The target is a DUF2846 domain-containing protein from Herbaspirillum.

Target sequence: MIINTSRWLKLSLIATLATLISACATPARDTVPCTILQQHARCVAVPVHDDEHEDEAKALTPAPEGFGYLYITRPYAQQRSVKAKLFVNDVFLAELGPKSFARIKIRQGVYRIKITAEKTEDVFISVGMKKETFLEYQIAEHFFSTEPSIKLVSKERAKESMQPLDMVVSRND

Starting minibinder sequence: QKGPKYVVQVILVFSDGEERNWRLEFRSEEQKDQFRQIFTQFAESVDESEEDEEEEAERLEEIAKLFMAKMEEEEQ

Co-folded model of the target and the binder:
Amino acid sequence: MIINTSRWLKLSLIATLATLISACATPARDTVPCTILQQHARCVAVPVHDDEHEDEAKALTPAPEGFGYLYITRPYAQQRSVKAKLFVNDVFLAELGPKSFARIKIRQGVYRIKITAEKTEDVFISVGMKKETFLEYQIAEHFFSTEPSIKLVSKERAKESMQPLDMVVSRND
Amino acid sequence: QKGPKYVVQVILVFSDGEERNWRLEFRSEEQKDQFRQIFTQFAESVDESEEDEEEEAERLEEIAKLFMAKMEEEEQ
């Protein structure tokens, strides 16, 4: 009796695909706890990386040859119930919860960075052959409104800001 | 300034670490969206040109300046 190689190959392919799907499907978690003062708004869960990937990104490990990294931090706990969608050139890449960050692998070029929550903030950025570029996203709170912003920040500021943050899963990392 | 702000930010980051940050303020969401569409199309063209980064920056800045100048002229 010959073990059916087609059946064995199909089982191997299914196991491989399941492994790949499981590796890409990380659990979502709250990036900050809800406070009692925010009981009317639920905390939000976003997909996050494991600690090993997060630690590697926080160490500013260099990008592969021919690429650089774009880091986008949301280092504040403001608007705990709000997750923001990150788009690069109209492609959805990641969700940013409060006190989280994303790392995007990019080439030299001009990019439109769009971060959307209740309001949208747009930035065009031209990136030379610089290995690392750092943006900081905030949803500032006012008495009766919010104001989003995206700012270029220094490597030193971003590295310090990232320490307590969770790294979100990006479709490009 | 009073009323809603319609802002587009353009950031240029060079290989040597130089940074230029432009904040372009528009009087209406329509003008902001017109700029966004034109600048996006032009930026795609610049990406395809294989110019050095300084030449790319000059072209991007020139388009932004021309748009803003035209917009001011039309508001008279």

All structures and binding effects described here are computed predictions, not measurements.

## Candidate 1

Q9P/L60F underperforms the starting design by a wide margin in silico. Binder Q9, on strand 1, lies against target V123 and hydrogen-bonds to the backbones of target F124 and I150, while binder L60, on helix 2, grazes target V110. The variant has no reliable pose. Proline lacks a backbone NH and may distort the strand, but either change could be responsible. The starting design remains the baseline.

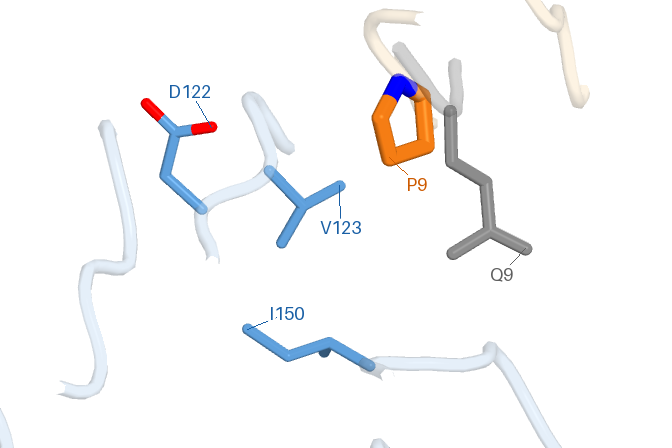
Binder Q9P, with the old side chain in gray, the new in orange, and target D122, V123 and I150 in blue. Only one of the repeated predictions is pictured each time, with dashes for its possible hydrogen bonds; a bond that most other predictions lack is treated as absent in the text.

## Candidate 2

With I11V/T40S, predicted affinity is far lower. Binder I11 pairs its backbone with target F124 and S126 and rests its side chain on target V123, I125 and L152. Binder T40, on helix 1, only brushes target F124. Each change removes a little hydrophobic bulk, which plausibly matters more at the well-packed I11, though the variant cannot be placed confidently. Neither is kept.

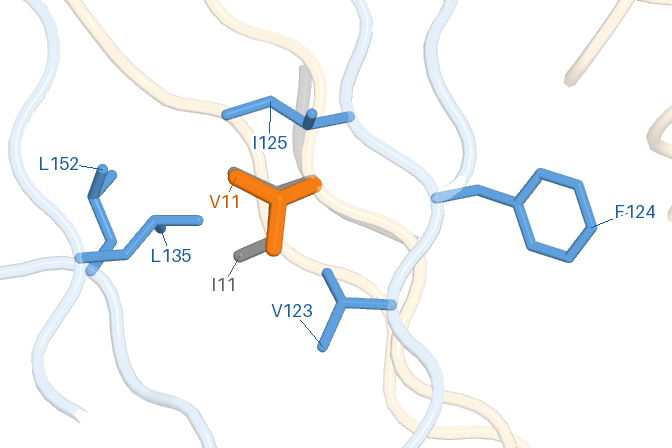
Binder I11V, laid onto the earlier pose, near target V123, I125 and L152.

## Candidate 3

Q9H/E53Q/L60F makes the modelled interaction much weaker. Binder Q9 and L60 are again replaced together, now with E53, a helix 2 residue that skims target Q108, G128 and M129. No trustworthy pose emerges, so the contacts cannot identify the cause. The baseline stands.

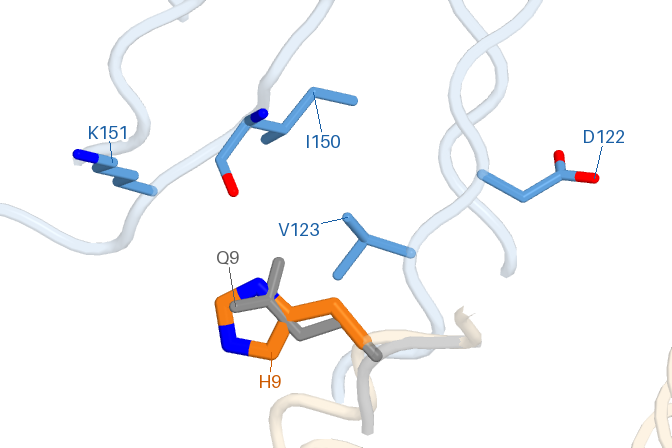
Binder Q9H, laid onto the earlier pose, near target D122, V123, I150 and K151.

## Candidate 4

V13I/D47N/A57V outperforms the baseline in silico. Binder I13 retains packing against target L152 and a backbone hydrogen bond to S126, but gives up valine's contacts with target I125 and G128. On helix 1, binder N47 still meets target G109 and bonds to the V110 backbone, now without a charge. Binder V57 just reaches target S126. Elsewhere, binder L60 settles onto target V110, and binder Q9 loses its bond to target I150.

A neutral amide may be easier than aspartate to bury beside target V110, though no change is isolated. All three enter the baseline.

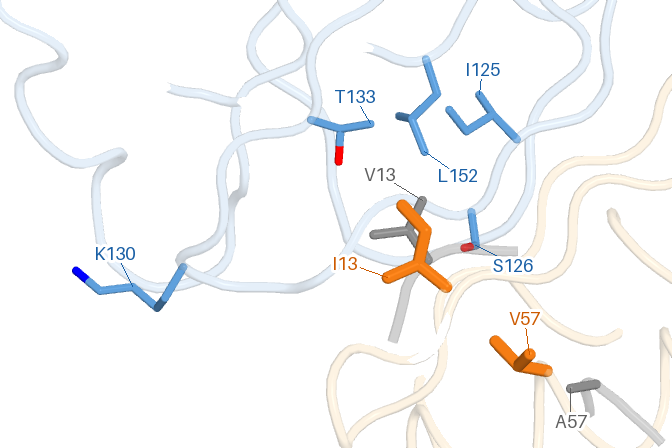
Binder V13I and A57V with target I125, S126, T133 and L152.

## Candidate 5

V10P/A43I is expected to hurt binding badly. In the baseline, binder V10 sits against target F124, and binder A43, on helix 1, against target V110. Proline could disrupt strand 1, and isoleucine could overfill the space that alanine occupies. Without a dependable pose, both remain inferences. The pair is dropped.

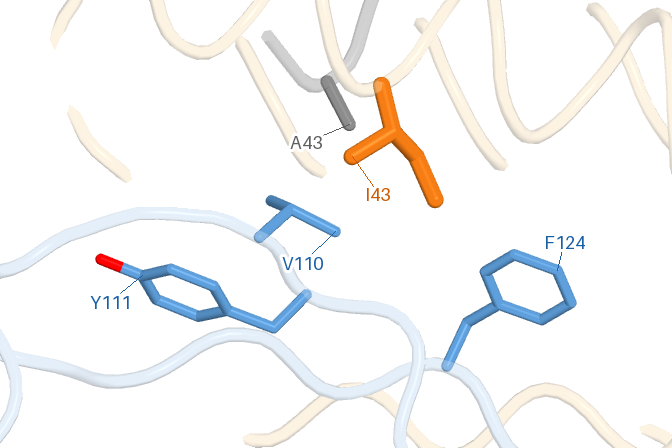
Binder A43I beside target V110, Y111 and F124.

## Candidate 6

For E51L/E56R, predicted affinity is higher. Binder loop residue 51 loses its faint contact with target Q108, and binder residue 56, on helix 2, goes from hydrogen-bonding with that glutamine to merely grazing it. These local contacts do not explain the gain. Binder L12 does begin to pack against target V110, and removing acidic residues might ease repulsion within a very acidic stretch of the binder. Both changes carry forward.

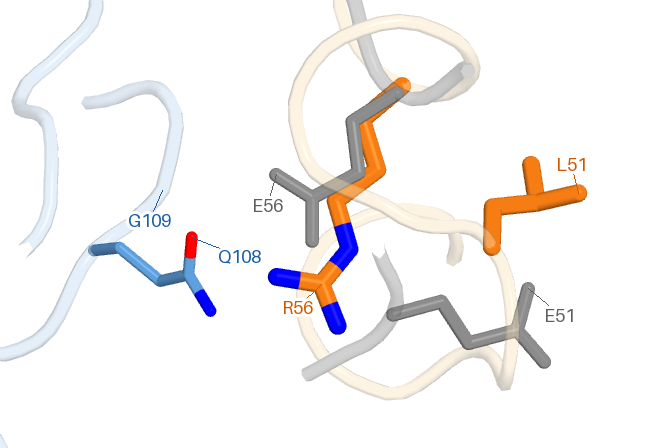
Binder E56R and E51L with target Q108 and G109.

## Candidate 7

I11W/T40W leaves predicted affinity about the same. Binder W11 preserves isoleucine's packing and backbone pairing, while W40 spreads over target N89, V110, Y111, R112 and F124, well beyond threonine's reach. The pose shifts: binder I13 gains packing against target I125 and V127, but binder L12 leaves target V110 and binder S15 loses a backbone bond to target K131. The large rings seem to be accommodated, with gains offsetting losses. The baseline is unchanged.

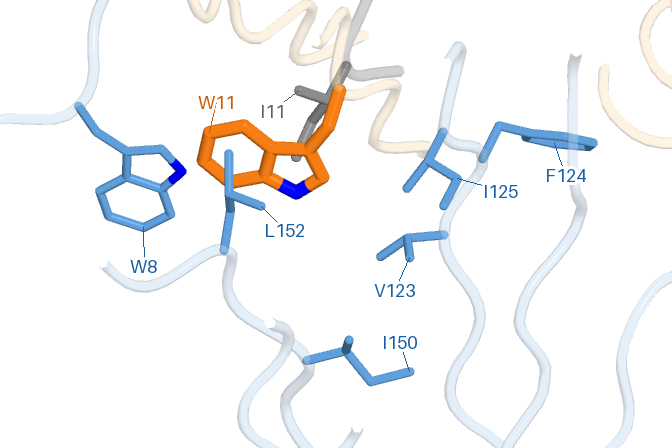
Binder I11W, with the old binder laid onto the new pose, near target V123, I125, I150 and L152.

## Candidate 8

Q9R/E53R underperforms in silico. Binder R9 keeps glutamine's contacts with target V123 and F124, adding a salt bridge to target E121 and a hydrogen bond to the I150 backbone. Binder R53 stays loosely near target Q108, G128 and M129 but no longer reaches V127 or K131, and the bond from binder S15 to target K131 disappears. Reversing a charge near that lysine may cost more than the salt bridge returns. Neither change is retained.

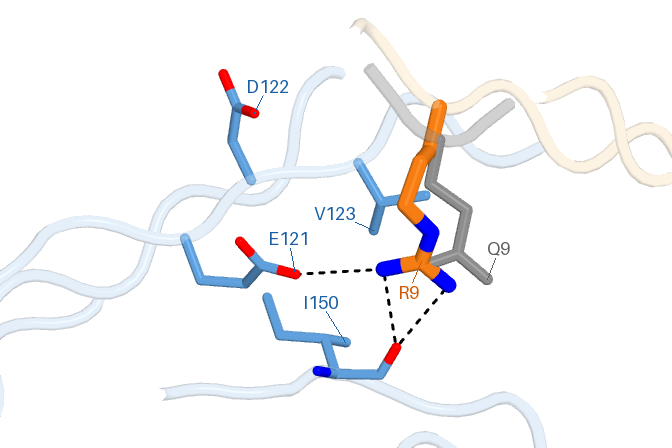
Binder Q9R with target E121, D122, V123 and I150.

## Candidate 9

With S45E/R56I/L60F, the modelled interaction gets much weaker. Binder residue 45 has no steady target contact in either form, and residue 56 trades a light touch on target Q108 for one on V110. The pose moves, F60 fails to keep leucine's packing against target V110, and binder L12 loses that contact too. Uncovering this valine is a plausible cause, perhaps because phenylalanine fits poorly where leucine sat. The candidate is set aside.

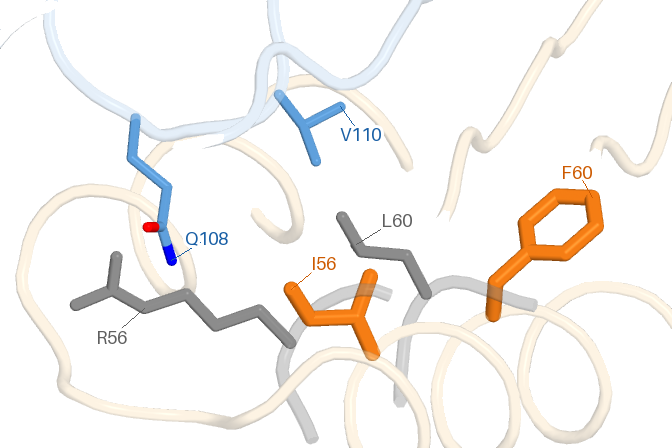
Binder R56I and L60F with target Q108 and V110.

## Candidate 10

K2E/L12Y/L60R sharply lowers predicted affinity. Binder loop residue 2 has no lasting target contact before or after. Binder Y12 still meets target V110 and extends to S126, but R60 leaves V110 and only skims target Q108 and G109. A charge in place of leucine probably suits this hydrophobic site poorly, and tyrosine may also crowd it. Binder Q9 regains its bond to target I150, while binder S15 loses its bond to target K131. The baseline holds.

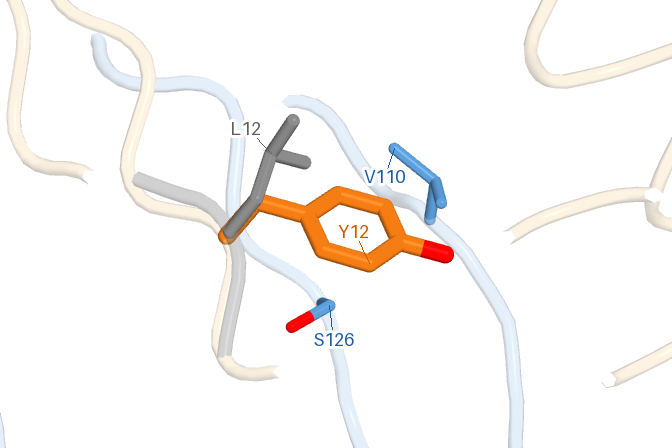
Binder L12Y beside target V110 and S126.

## Candidate 11

F39Y/T40M strengthens the modelled interaction. Both positions lie on binder helix 1. Y39 rests on target F124 as phenylalanine did, whereas M40 turns threonine's marginal contacts into packing against target N89, R112 and F124. Binder E53 also gains packing against target Q108 and a hydrogen bond to the M129 backbone.

A long, flexible methionine can follow both an aromatic ring and the aliphatic part of an arginine, which may explain the gain, although the tyrosine's share is unresolved. Both changes join the baseline.

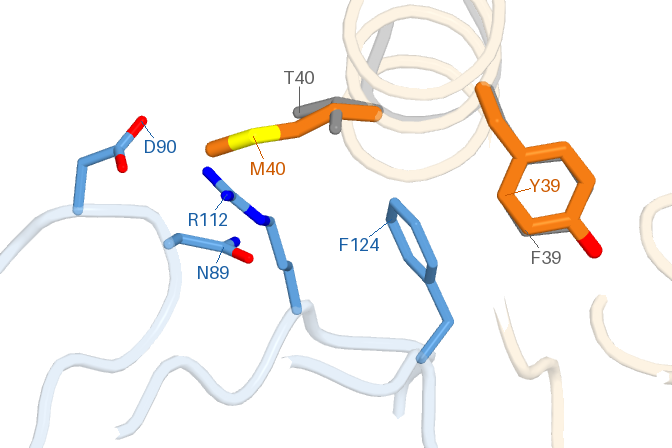
Binder T40M and F39Y with target N89, D90, R112 and F124.

## Candidate 12

Q9P/L60F, applied to the new baseline, underperforms heavily in silico. Binder P9 keeps the contact with target V123 and the backbone bond to F124, but lacks the bond to target I150 that Q9 makes in this baseline. Binder F60 still lies against target V110, yet binder L12 no longer does, and binder E53 stops packing against target Q108. New backbone pairing at binder I13 apparently does not compensate. Both changes are discarded.

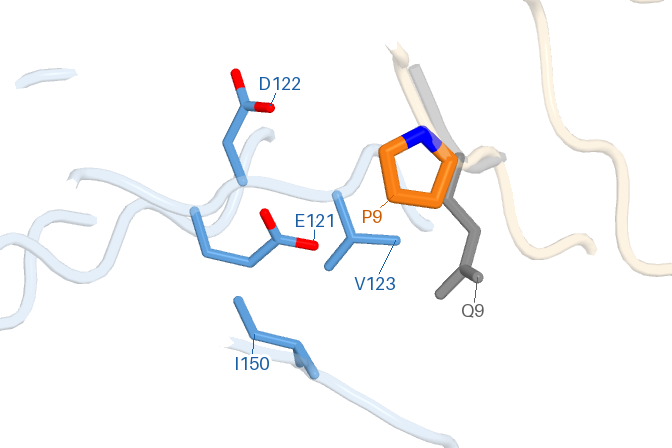
Binder Q9P near target E121, D122, V123 and I150.

## Candidate 13

For Q9P/E53Y, predicted affinity is essentially unchanged. Binder P9 again forfeits the bond to target I150 while staying paired with F124. Binder Y53 gives up glutamate's bond to target M129, but lies along target Q108, S126, V127 and G128 and hydrogen-bonds to S126. Binder R56 gains a bond to the target Q108 backbone. The tyrosine's broader contact may offset a cost from proline. The baseline stays.

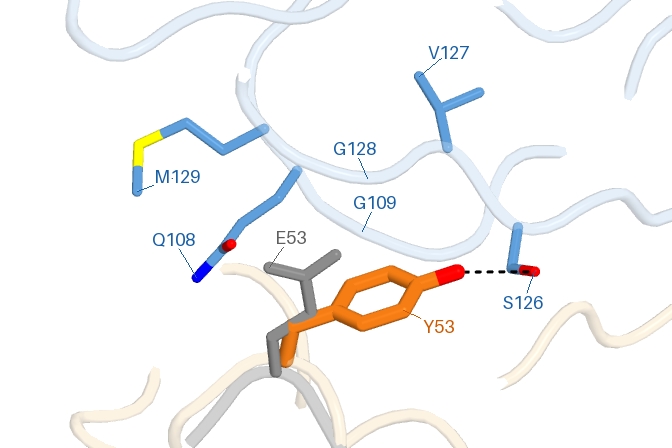
Binder E53Y with target Q108, S126, V127, G128 and M129.

## Candidate 14

Q9P/Q41A is expected to hurt binding greatly. Binder residue 41, on helix 1, has no steady target contact as either amino acid, and P9 loses the bond to target I150. The pose shifts, removing the packing of binder L12 against target V110 and of binder E53 against target Q108 and G128. This fits a proline penalty with no Y53 to balance it, although Q41A could act indirectly. Neither carries forward.

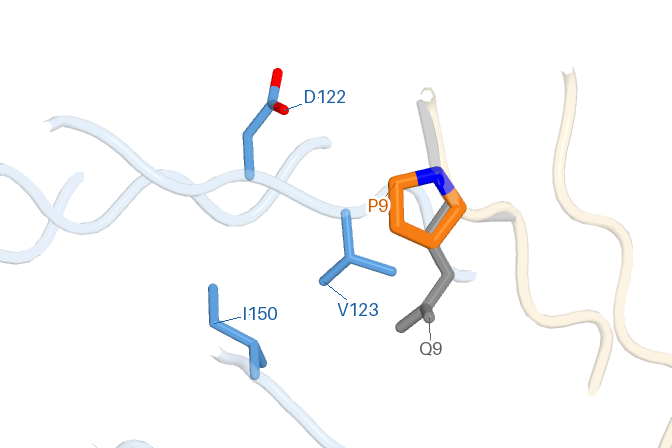
Binder Q9P beside target D122, V123 and I150.

## Candidate 15

Q9P/L60F/E75N gives a far weaker modelled interaction. Binder residue 75, at the end of helix 2, makes no steady target contact either way. P9 lacks the bond to target I150, binder F60 and L12 both come off target V110, and binder R36 stops packing against target R112. Binder F42 picks up target V110 and binder I13 gains backbone pairing, but the losses seem to dominate. The baseline is retained.

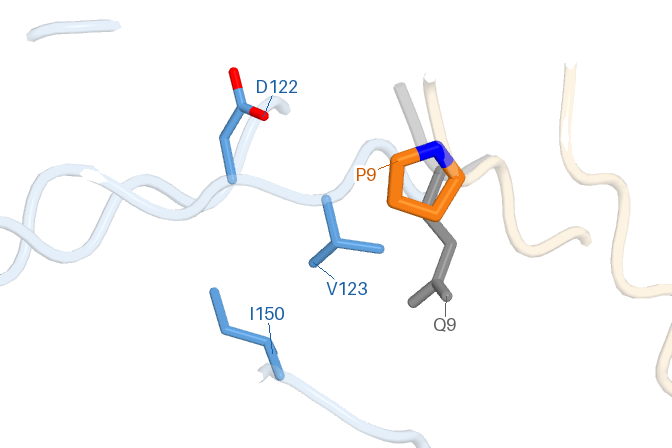
Binder Q9P with target D122, V123 and I150.

## Candidate 16

With F35A/E53Y/L60F, predicted affinity falls steeply. The direct contacts do little to explain this: binder Y53 hydrogen-bonds to target S126 and the G128 backbone, and F60 reaches target F124 as well as V110. Binder L12, however, again leaves target V110. Binder F35 has no steady target contact, but removing its ring could loosen the fold around helix 1. None of the changes is kept.

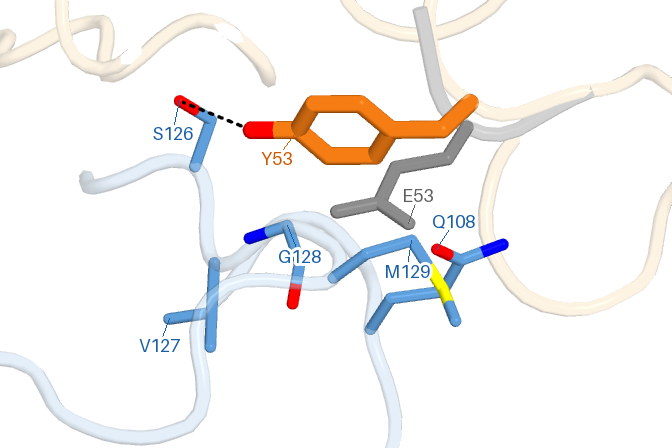
Binder E53Y near target Q108, S126, V127 and G128.

## Candidate 17

Q9P/Q34A/E53Y performs on a par with the baseline in silico. Binder P9 lies against target D122 and V123 without the I150 bond, and Y53 again covers target Q108 and S126 through G128. Binder residue 34, on helix 1, stays out of steady contact. The resemblance to candidate 13 suggests that Q34A matters little and that Y53 compensates for P9. The baseline does not change.

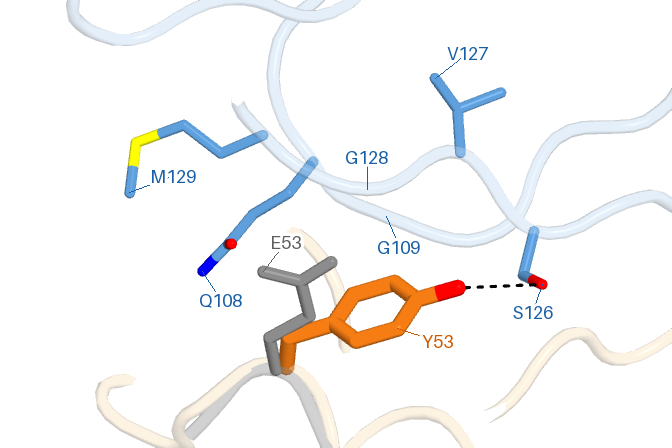
Binder E53Y beside target Q108, G109, S126, V127 and G128.

## Candidate 18

I11A/I13A underperforms severely in silico. In the baseline, binder I11 covers target V123, I125 and L152, and binder I13 also meets L152. The variant has no credible pose. Alanine can still form backbone hydrogen bonds, so the result suggests that strand pairing needs support from larger hydrophobic, strand-favoring side chains. Both changes are dropped.

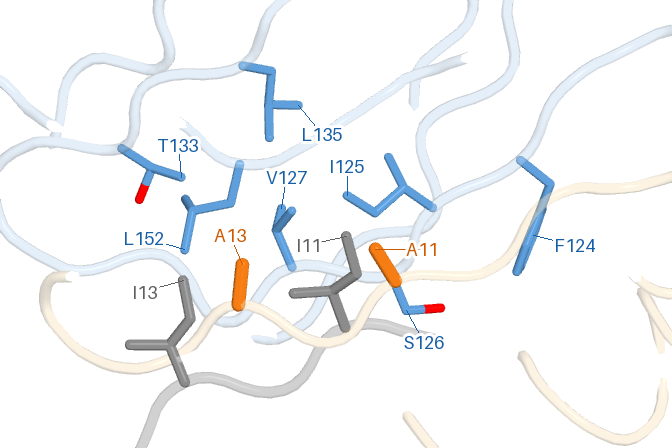
Binder I11A and I13A with target F124, I125, S126 and L152.

## The resulting design

Candidate 11 is the best overall, with far higher predicted affinity than the start and a confidently modelled interface. It carries V13I/F39Y/T40M/D47N/E51L/E56R/A57V.

Final sequence: QKGPKYVVQVILIFSDGEERNWRLEFRSEEQKDQFRQIYMQFAESVNESELDEEERVERLEEIAKLFMAKMEEEEQ

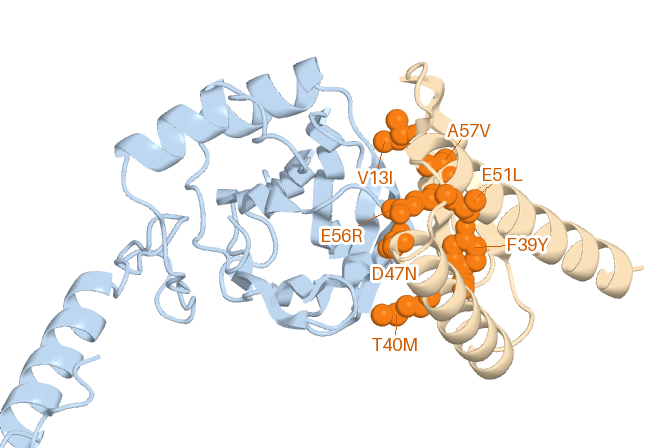
The final complex, with the target in pale blue, the binder in pale orange, and side chains that differ from the start as orange spheres.

## What the target wants

The predictions favor a binder strand that pairs with the backbone of target F124 and S126 through positions 9, 11 and 13. Binder positions 11 and 13 need substantial hydrophobic side chains over target V123, I125 and L152. Isoleucine serves at both and tryptophan appears tolerated at 11, while candidates that shrink I11 fare poorly. Glutamine at binder position 9 adds a bond to the target I150 backbone.

They also favor covering target F124 and V110. Binder V8, V10, R36, an aromatic residue at 39 and a flexible methionine at 40 surround the phenylalanine. Binder L12 and L60 cover the valine, while neutral N47 bonds to its backbone. Near target Q108 and G128, binder position 53 suits glutamate and possibly tyrosine.

The predictions argue against replacing binder L60, since every candidate that does so fares much worse, though always alongside other changes. Proline in strand 1 is also best avoided, as it breaks even only at position 9 together with Y53. Added contacts, whether a salt bridge or a larger ring, do not guarantee higher predicted affinity when existing ones are lost.